A tyrosine on a helix lies at the heart of this binding site, with an arginine two turns further along and an aspartate in a nearby loop. The target is mitochondrial zinc maintenance protein 1 from Penicillium, and the binder is a nanobody.

Target sequence: MARMTATSDNFMVRFNPKHTIPTVASRYLTVPGHPIRPKIAHMWDNRSKNELWWRVNINVELGNYKRVVRSWAARRARSAFRQALAHHGLDPLGHPLSSIPDTEQPDPLLGSMEVFVREGLLNQRFDVLQNDANYLVLSILNRRKLRNQKHKEQQVREKSGQQKAGQKKAGQQKLGQRKAGEP

Starting nanobody: QVQLQESGGGLVQPGSSLRLSCAASGFTFSYFAMHWVRQAPGKGPEWVSIISGGGKLINYATSVKGRFSISRDNPSKTLYLQMNSLRPEDSAVYYCARALYFDEDDDPNESIDYRGQGTQVTVSS

Predicted structure:
Amino acid sequence: MARMTATSDNFMVRFNPKHTIPTVASRYLTVPGHPIRPKIAHMWDNRSKNELWWRVNINVELGNYKRVVRSWAARRARSAFRQALAHHGLDPLGHPLSSIPDTEQPDPLLGSMEVFVREGLLNQRFDVLQNDANYLVLSILNRRKLRNQKHKEQQVREKSGQQKAGQKKAGQQKLGQRKAGEP
Amino acid sequence: QVQLQESGGGLVQPGSSLRLSCAASGFTFSYFAMHWVRQAPGKGPEWVSIISGGGKLINYATSVKGRFSISRDNPSKTLYLQMNSLRPEDSAVYYCARALYFDEDDDPNESIDYRGQGTQVTVSS
């Protein structure tokens, strides 16, 4: 429901805080009697939800390229996003890196993430891809933080019984701890 | 600290052009998508345009599409807005702003985390 999409020159990322089964696997699960269905259902039932489920999708824009090109693009994308997670203090499973002191550890990133590779990636240096990936992971983390703050503030308002007359202004002043200009 | 400083505003006649600049510092400029937002006196903020960190993805508000052009120069950490065919209704304080994310389907005002102090554009005969 609270699905997030973020885009850059070389990638588009879809993130869902709920753990979702990929469309391809879901198709087998909805066909009663399909020979592979019991194995697929068992595999997804056993997968831990205390982690980030993520994958690279190259077929939307690169589906017509030869397999060696698609594999190369997928490897570059996985490398860029693994390193982007690490840049933000997270391992490939979305957990805080063990090398970070407890007082500095980021919140775990849990849910489902799909990384869509844009065709422009084929002509880019890796450092450009890395910058894109770093921004996209940051975008997800910031957007999640913003939504959690709004949810928490709404619940506090409801529980306190305060019908703050003006909803006052305040707004998003917690964002970045500066004058994040919310209208 | 993140710093955004707009310049290039002024008083012009309808049909004129202006080019706004925004100098950025205190963050890795090329990482971030950037917005232009404007606010007329007594009105709420109005989103104008967004550009991706690499500059290849651009979107405009319907009210300015075809007349305004956003661009950036990452080596000089500068964001630009070329405004052509200016109209009196374009009069506002223009702000550059850093984007928390670039999502074409979401309210762009929700993605702003820092903005500058703005530069005044006044279009009148």

All structures and outcomes here come from computation, not from measurement. Residues are numbered sequentially along each chain, without an antibody scheme.

That tyrosine, the target's Tyr135, meets Phe32 and Ala33 of the nanobody's CDR1 and the backbone of Ala99 in CDR3. CDR2 covers the target loop around Asp9, while CDR3 spans the target's strand at Thr5 to Thr7 and its helix as far as Lys150. Each trial makes one mutation in the baseline, the best nanobody so far.

## Trial 1: D113P

Asp113 in CDR3 has no lasting contact with the target. On this prediction, D113P would make binding much weaker, and it is not kept. The variant cannot be placed reliably on the target. Proline restricts the backbone and removes a carboxylate, either of which could disturb the base of the loop.

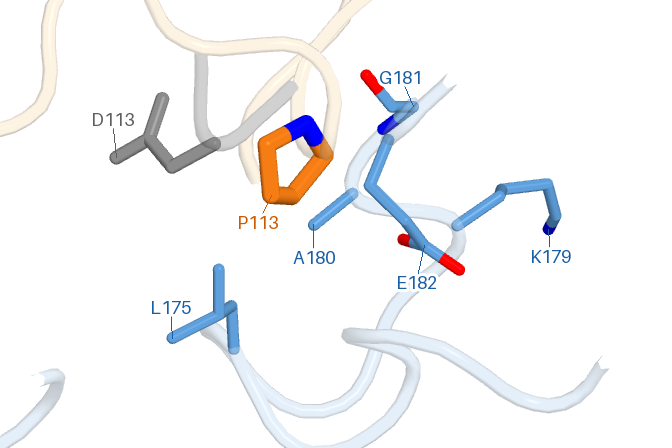
D113P laid onto the baseline pose near target Lys179 and Ala180, with the old side chain gray, the new one orange and target residues blue. In every panel, a dashed line is a polar contact in that particular model; only those that persist from model to model count as bonds in the text.

## Trial 2: F32Y

Phe32 in CDR1 rests against the target's Tyr135 and Leu138. The nanobody carrying F32Y roughly matches the baseline in predicted binding, so phenylalanine stays. The pose shifts, but Tyr32 keeps the same partners, suggesting that the ring does the work and the hydroxyl adds little.

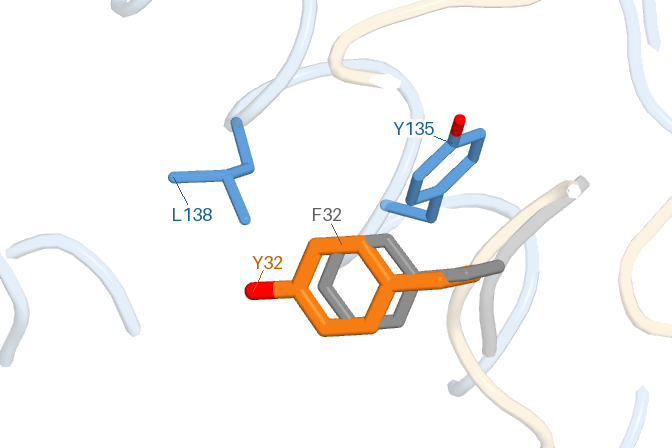
F32Y beside target Tyr135 and Leu138.

## Trial 3: D103T

Asp103 in CDR3 touches the target's Thr5 and forms a salt bridge with its Arg143. Against the baseline, D103T likely ties on binding and is not adopted. In a shifted pose, Thr103 still lies against Arg143, and both it and the binder's Asp105 hydrogen-bond to the side chain and backbone of Thr5. These bonds may compensate for the lost salt bridge.

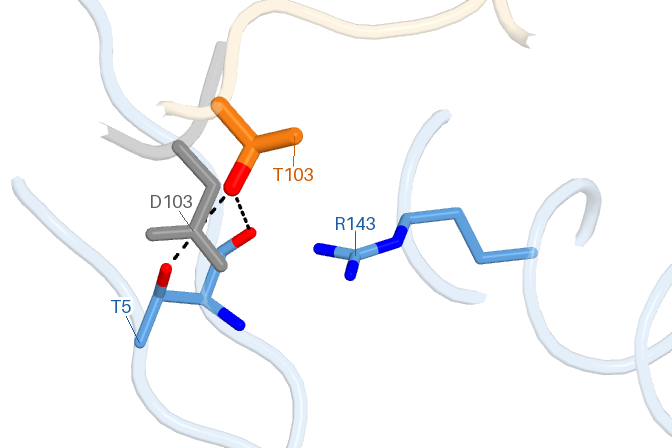
D103T with target Thr5 and Arg143.

## Trial 4: E110V

Glu110 in CDR3 forms a salt bridge with the target's Lys150. As modelled, E110V would weaken binding greatly, and glutamate remains. No dependable pose emerges. Valine cannot pair with lysine's charge, so the loss may release an anchor for this end of the loop.

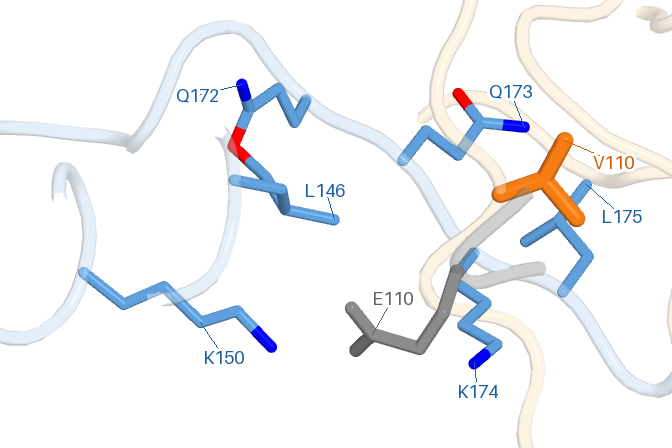
E110V near target Leu146 and Lys150.

## Trial 5: F102N

Phe102 in CDR3 hydrogen-bonds, backbone to backbone, with the target's Thr7. The F102N variant falls far short of the baseline in computed binding and is dropped. Its placement on the target is uncertain. Asparagine could make the same backbone bond, so the ring may serve to hold this segment in register with the target strand.

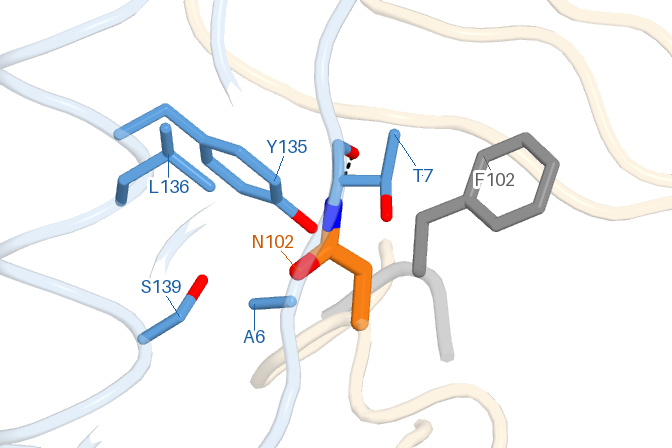
F102N with target Ala6, Thr7, Tyr135 and Leu136.

## Trial 6: G54K

Gly54 in CDR2 only grazes the target's Asp9. Against the baseline, G54K likely loses heavily on binding, and glycine stays. The complex has no convincing arrangement, despite the acidic residue nearby. The turn may need glycine's flexibility or lack room for a long side chain.

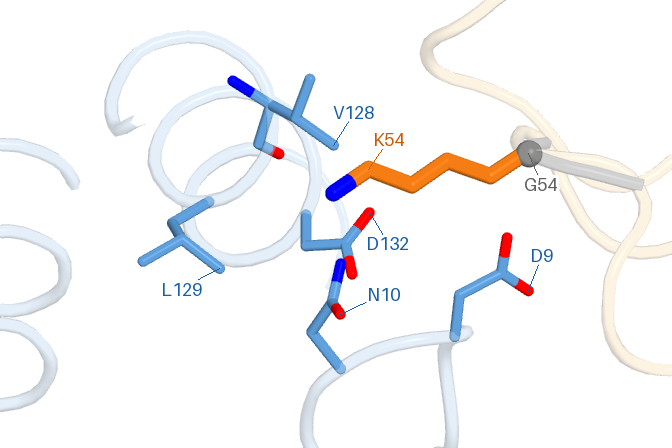
G54K laid onto the baseline pose near target Asp9, Asn10 and Asp132.

## Trial 7: D106S

Asp106 in CDR3, like Asp103, forms a salt bridge with the target's Arg143. On this prediction, D106S would make binding stronger, and it enters the baseline. Ser106 hardly reaches Arg143, while the binder's Asp103 gains a hydrogen bond to target Thr5. Removing a charge from this very acidic loop may ease internal repulsion and let it settle.

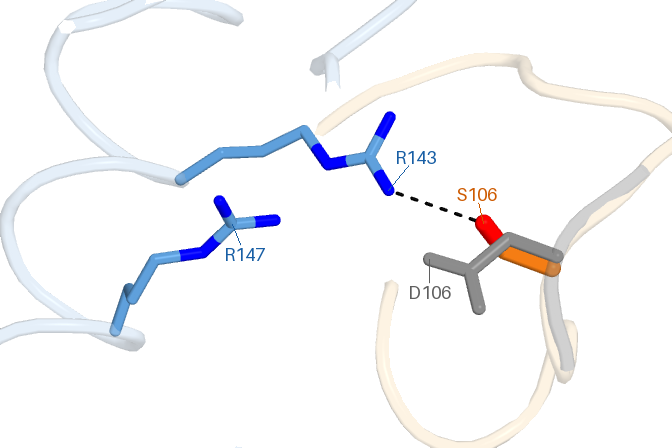
D106S with target Arg143 and Arg147.

## Trial 8: I58T

Ile58 in CDR2 makes no persistent contact with the target. The nanobody carrying I58T outperforms the baseline in predicted binding, and the mutation is carried forward with D106S. Thr58 also stays clear of the target, so the contacts do not explain the gain.

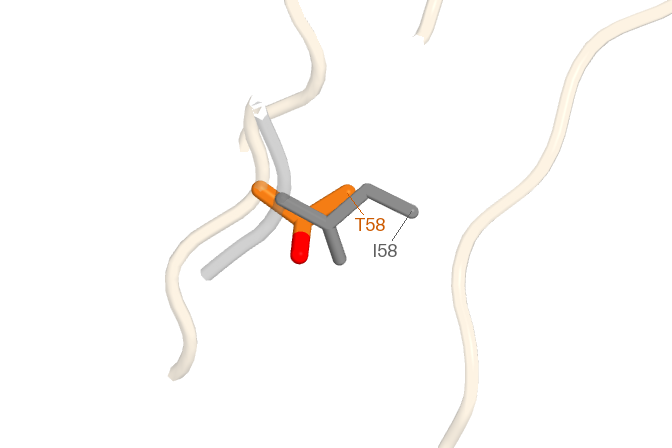
I58T, with no target residue close enough to draw.

## Trial 9: D103E

Asp103 in CDR3 still lies against the target's Thr5 and pairs with its Arg143. Against the baseline, D103E likely loses on binding by a wide margin and is discarded. Glu103 keeps the salt bridge and hydrogen-bonds to Thr5, but the pose moves and the binder's Phe102 no longer nestles against target Thr7. Since the short threonine is tolerated in the starting design, length probably matters more here than charge.

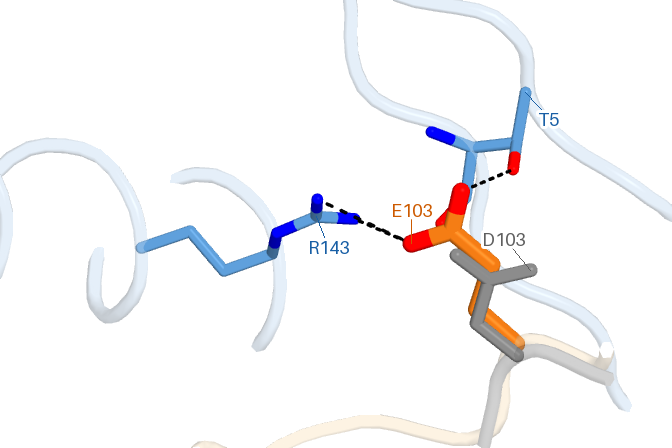
D103E with target Thr5 and Arg143, the old binder laid onto the new pose.

## Trial 10: Y101K

Tyr101 in CDR3 leans on the target's Ser139 and Arg143. As computed, Y101K would make binding far weaker, so tyrosine stays. In an altered pose, the backbone of Lys101 hydrogen-bonds to target Tyr135, but its positive charge sits close to Arg143, which loses its salt bridge with the binder's Asp103. Loss of the ring, compounded by repulsion, is the likely cause.

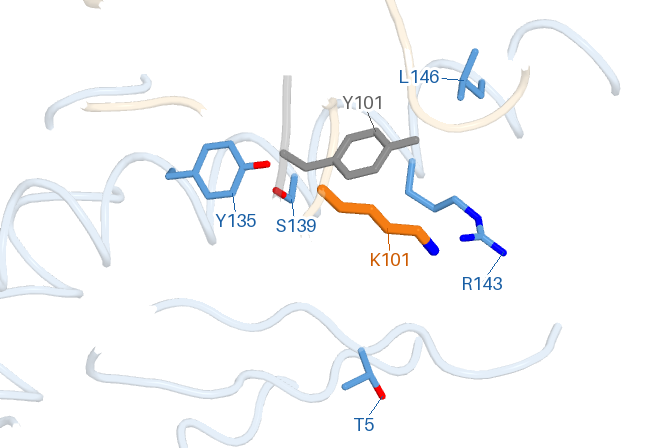
Y101K among target Tyr135, Ser139 and Arg143.

## Trial 11: Y101P

Y101P replaces the same ring, which rests on target Ser139 and Arg143, with proline. This variant greatly underperforms the baseline in predicted binding and is set aside. No trustworthy pose results. Proline, like lysine, removes the aromatic surface, and it may also bend the loop out of shape.

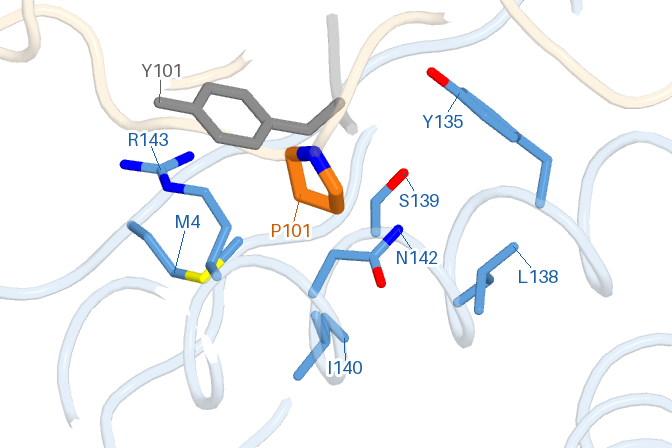
Y101P laid onto the baseline pose near target Ser139, Asn142 and Arg143.

## Trial 12: S106N

Ser106 in CDR3 makes only glancing contact with the target's Arg143. Against the baseline, S106N likely loses badly on binding, and serine is retained. Asn106 finds no stable partner on the target, although the backbone of the binder's Tyr101 gains a hydrogen bond to target Tyr135. These contacts leave the loss unexplained, but serine's advantage over both aspartate and asparagine suggests that small size matters.

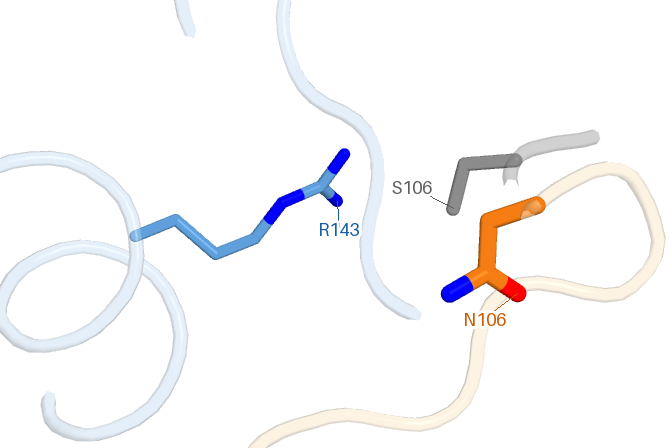
S106N near target Arg143.

## Trial 13: L100V

Leu100 in CDR3 sits against the target's Asn142, and its backbone hydrogen-bonds to target Ser139. On this prediction, L100V would make binding weaker, so leucine remains. Val100 preserves these contacts in a shifted pose, and the binder's Tyr101 again gains a backbone bond to target Tyr135. The shorter, β-branched side chain may fit the helix less closely.

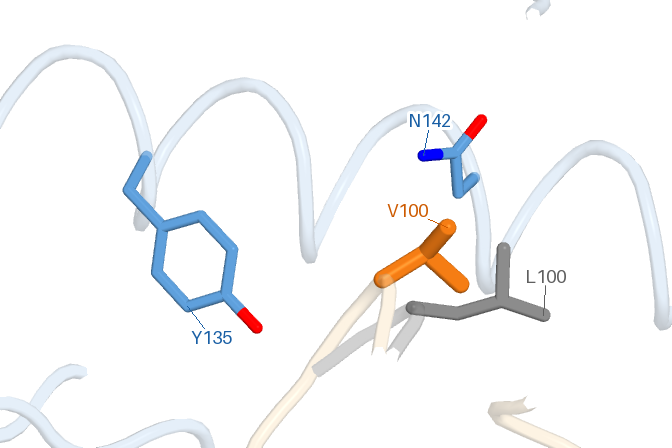
L100V with target Tyr135 and Asn142, the old binder laid onto the new pose.

## Trial 14: S52Y

Ser52 in CDR2 hydrogen-bonds to the target's Asp9. The nanobody carrying S52Y trails far behind the baseline in modelled binding and is not kept. Its position on the target is unresolved. Tyrosine carries its hydroxyl much further out, probably overshooting Asp9 and crowding the loop.

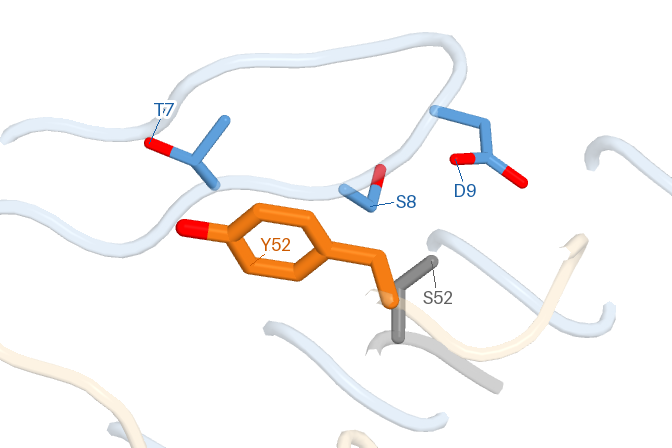
S52Y beside target Thr7, Ser8 and Asp9.

## Trial 15: F32S

F32S removes the CDR1 ring that contacts the target's Tyr135 and Leu138. Against the baseline, it likely loses on binding, and phenylalanine stays. Ser32 merely brushes Tyr135, although the binder's Ala33 gains a backbone hydrogen bond to that residue. Together with the tolerance for tyrosine, this points to a need for broad nonpolar contact.

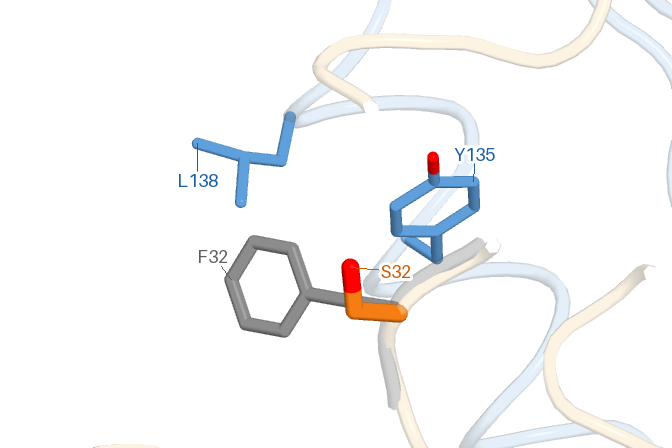
F32S with target Tyr135 and Leu138.

## Trial 16: G53L

Gly53 in CDR2 has no consistent contact with the target. As modelled, G53L would make binding stronger, and it joins the baseline. The pose shifts, with Leu53 settling against target Asn131 and Tyr135. The binder's Gly54 and Tyr101 gain backbone hydrogen bonds to target Asp9 and Tyr135 respectively, while its Tyr31 no longer rests on target Asn134. Leucine appears to fill unused space beside the central tyrosine.

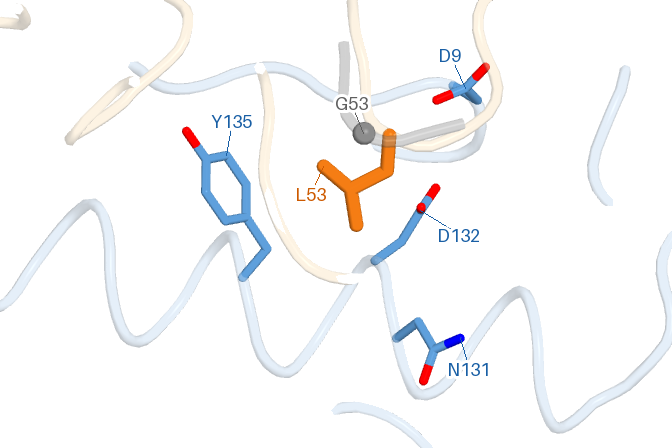
G53L among target Asp9, Asn131, Asp132 and Tyr135.

## Trial 17: D113L

Asp113, at the base of CDR3, still has no regular partner on the target. The D113L variant falls far below the baseline in predicted binding and is rejected. Leu113 touches target Lys179 and Ala180, and the binder's Ser106 hydrogen-bonds to target Arg143. However, target Asp9 loses its backbone bond from Lys56 and its contact with Leu57 in CDR2, and the binder's Leu100 loses a backbone bond to target Asn142. With proline also poorly tolerated, aspartate may support the shape of CDR3 from outside the interface.

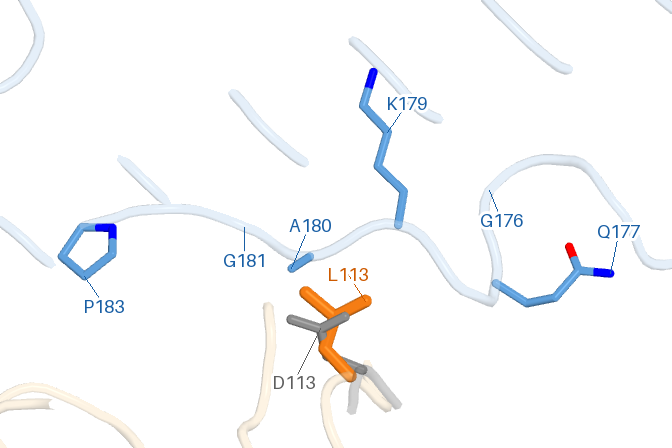
D113L near target Lys179 and Ala180.

## The resulting design

The best design overall carries G53L, I58T and D106S. It is predicted to bind far better than the starting nanobody, and its interface is modelled with confidence.

Final nanobody: QVQLQESGGGLVQPGSSLRLSCAASGFTFSYFAMHWVRQAPGKGPEWVSIISLGGKLTNYATSVKGRFSISRDNPSKTLYLQMNSLRPEDSAVYYCARALYFDEDSDPNESIDYRGQGTQVTVSS

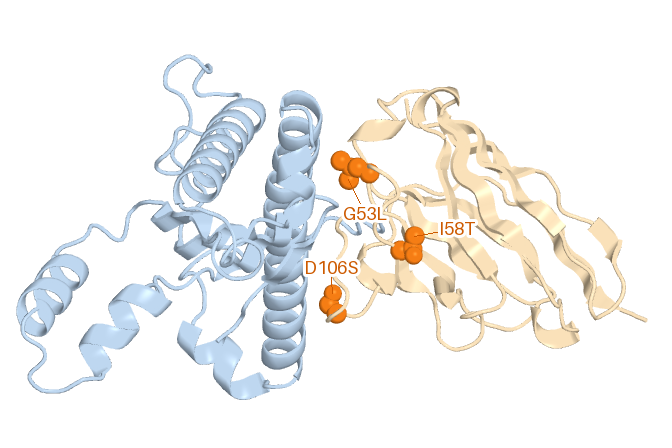
The whole final complex, with the target pale blue, the binder pale orange and the side chains that differ from the start as orange spheres.

Around the target's Tyr135, the predictions favor nonpolar cover from an aromatic ring at binder position 32 and leucine at 53. Along the same helix, they favor the binder's Leu100 against Asn142, its Tyr101 against Ser139 and Arg143, and its Glu110 paired with Lys150. The target strand is best met by Phe102 and a short polar side chain at 103, either aspartate or threonine. Near target Asp9, the small Ser52 and Gly54 supply hydrogen bonds.

At the margins, the predictions favor the binder's Thr58, Ser106 and Asp113, although these make little or no contact. They argue against bulk at 52 or 54, a longer acid at 103, asparagine at 102 or 106, positive charge beside target Arg143, and proline at 101 or 113. On this surface, they reward side chains sized to fit more consistently than they reward an extra salt bridge.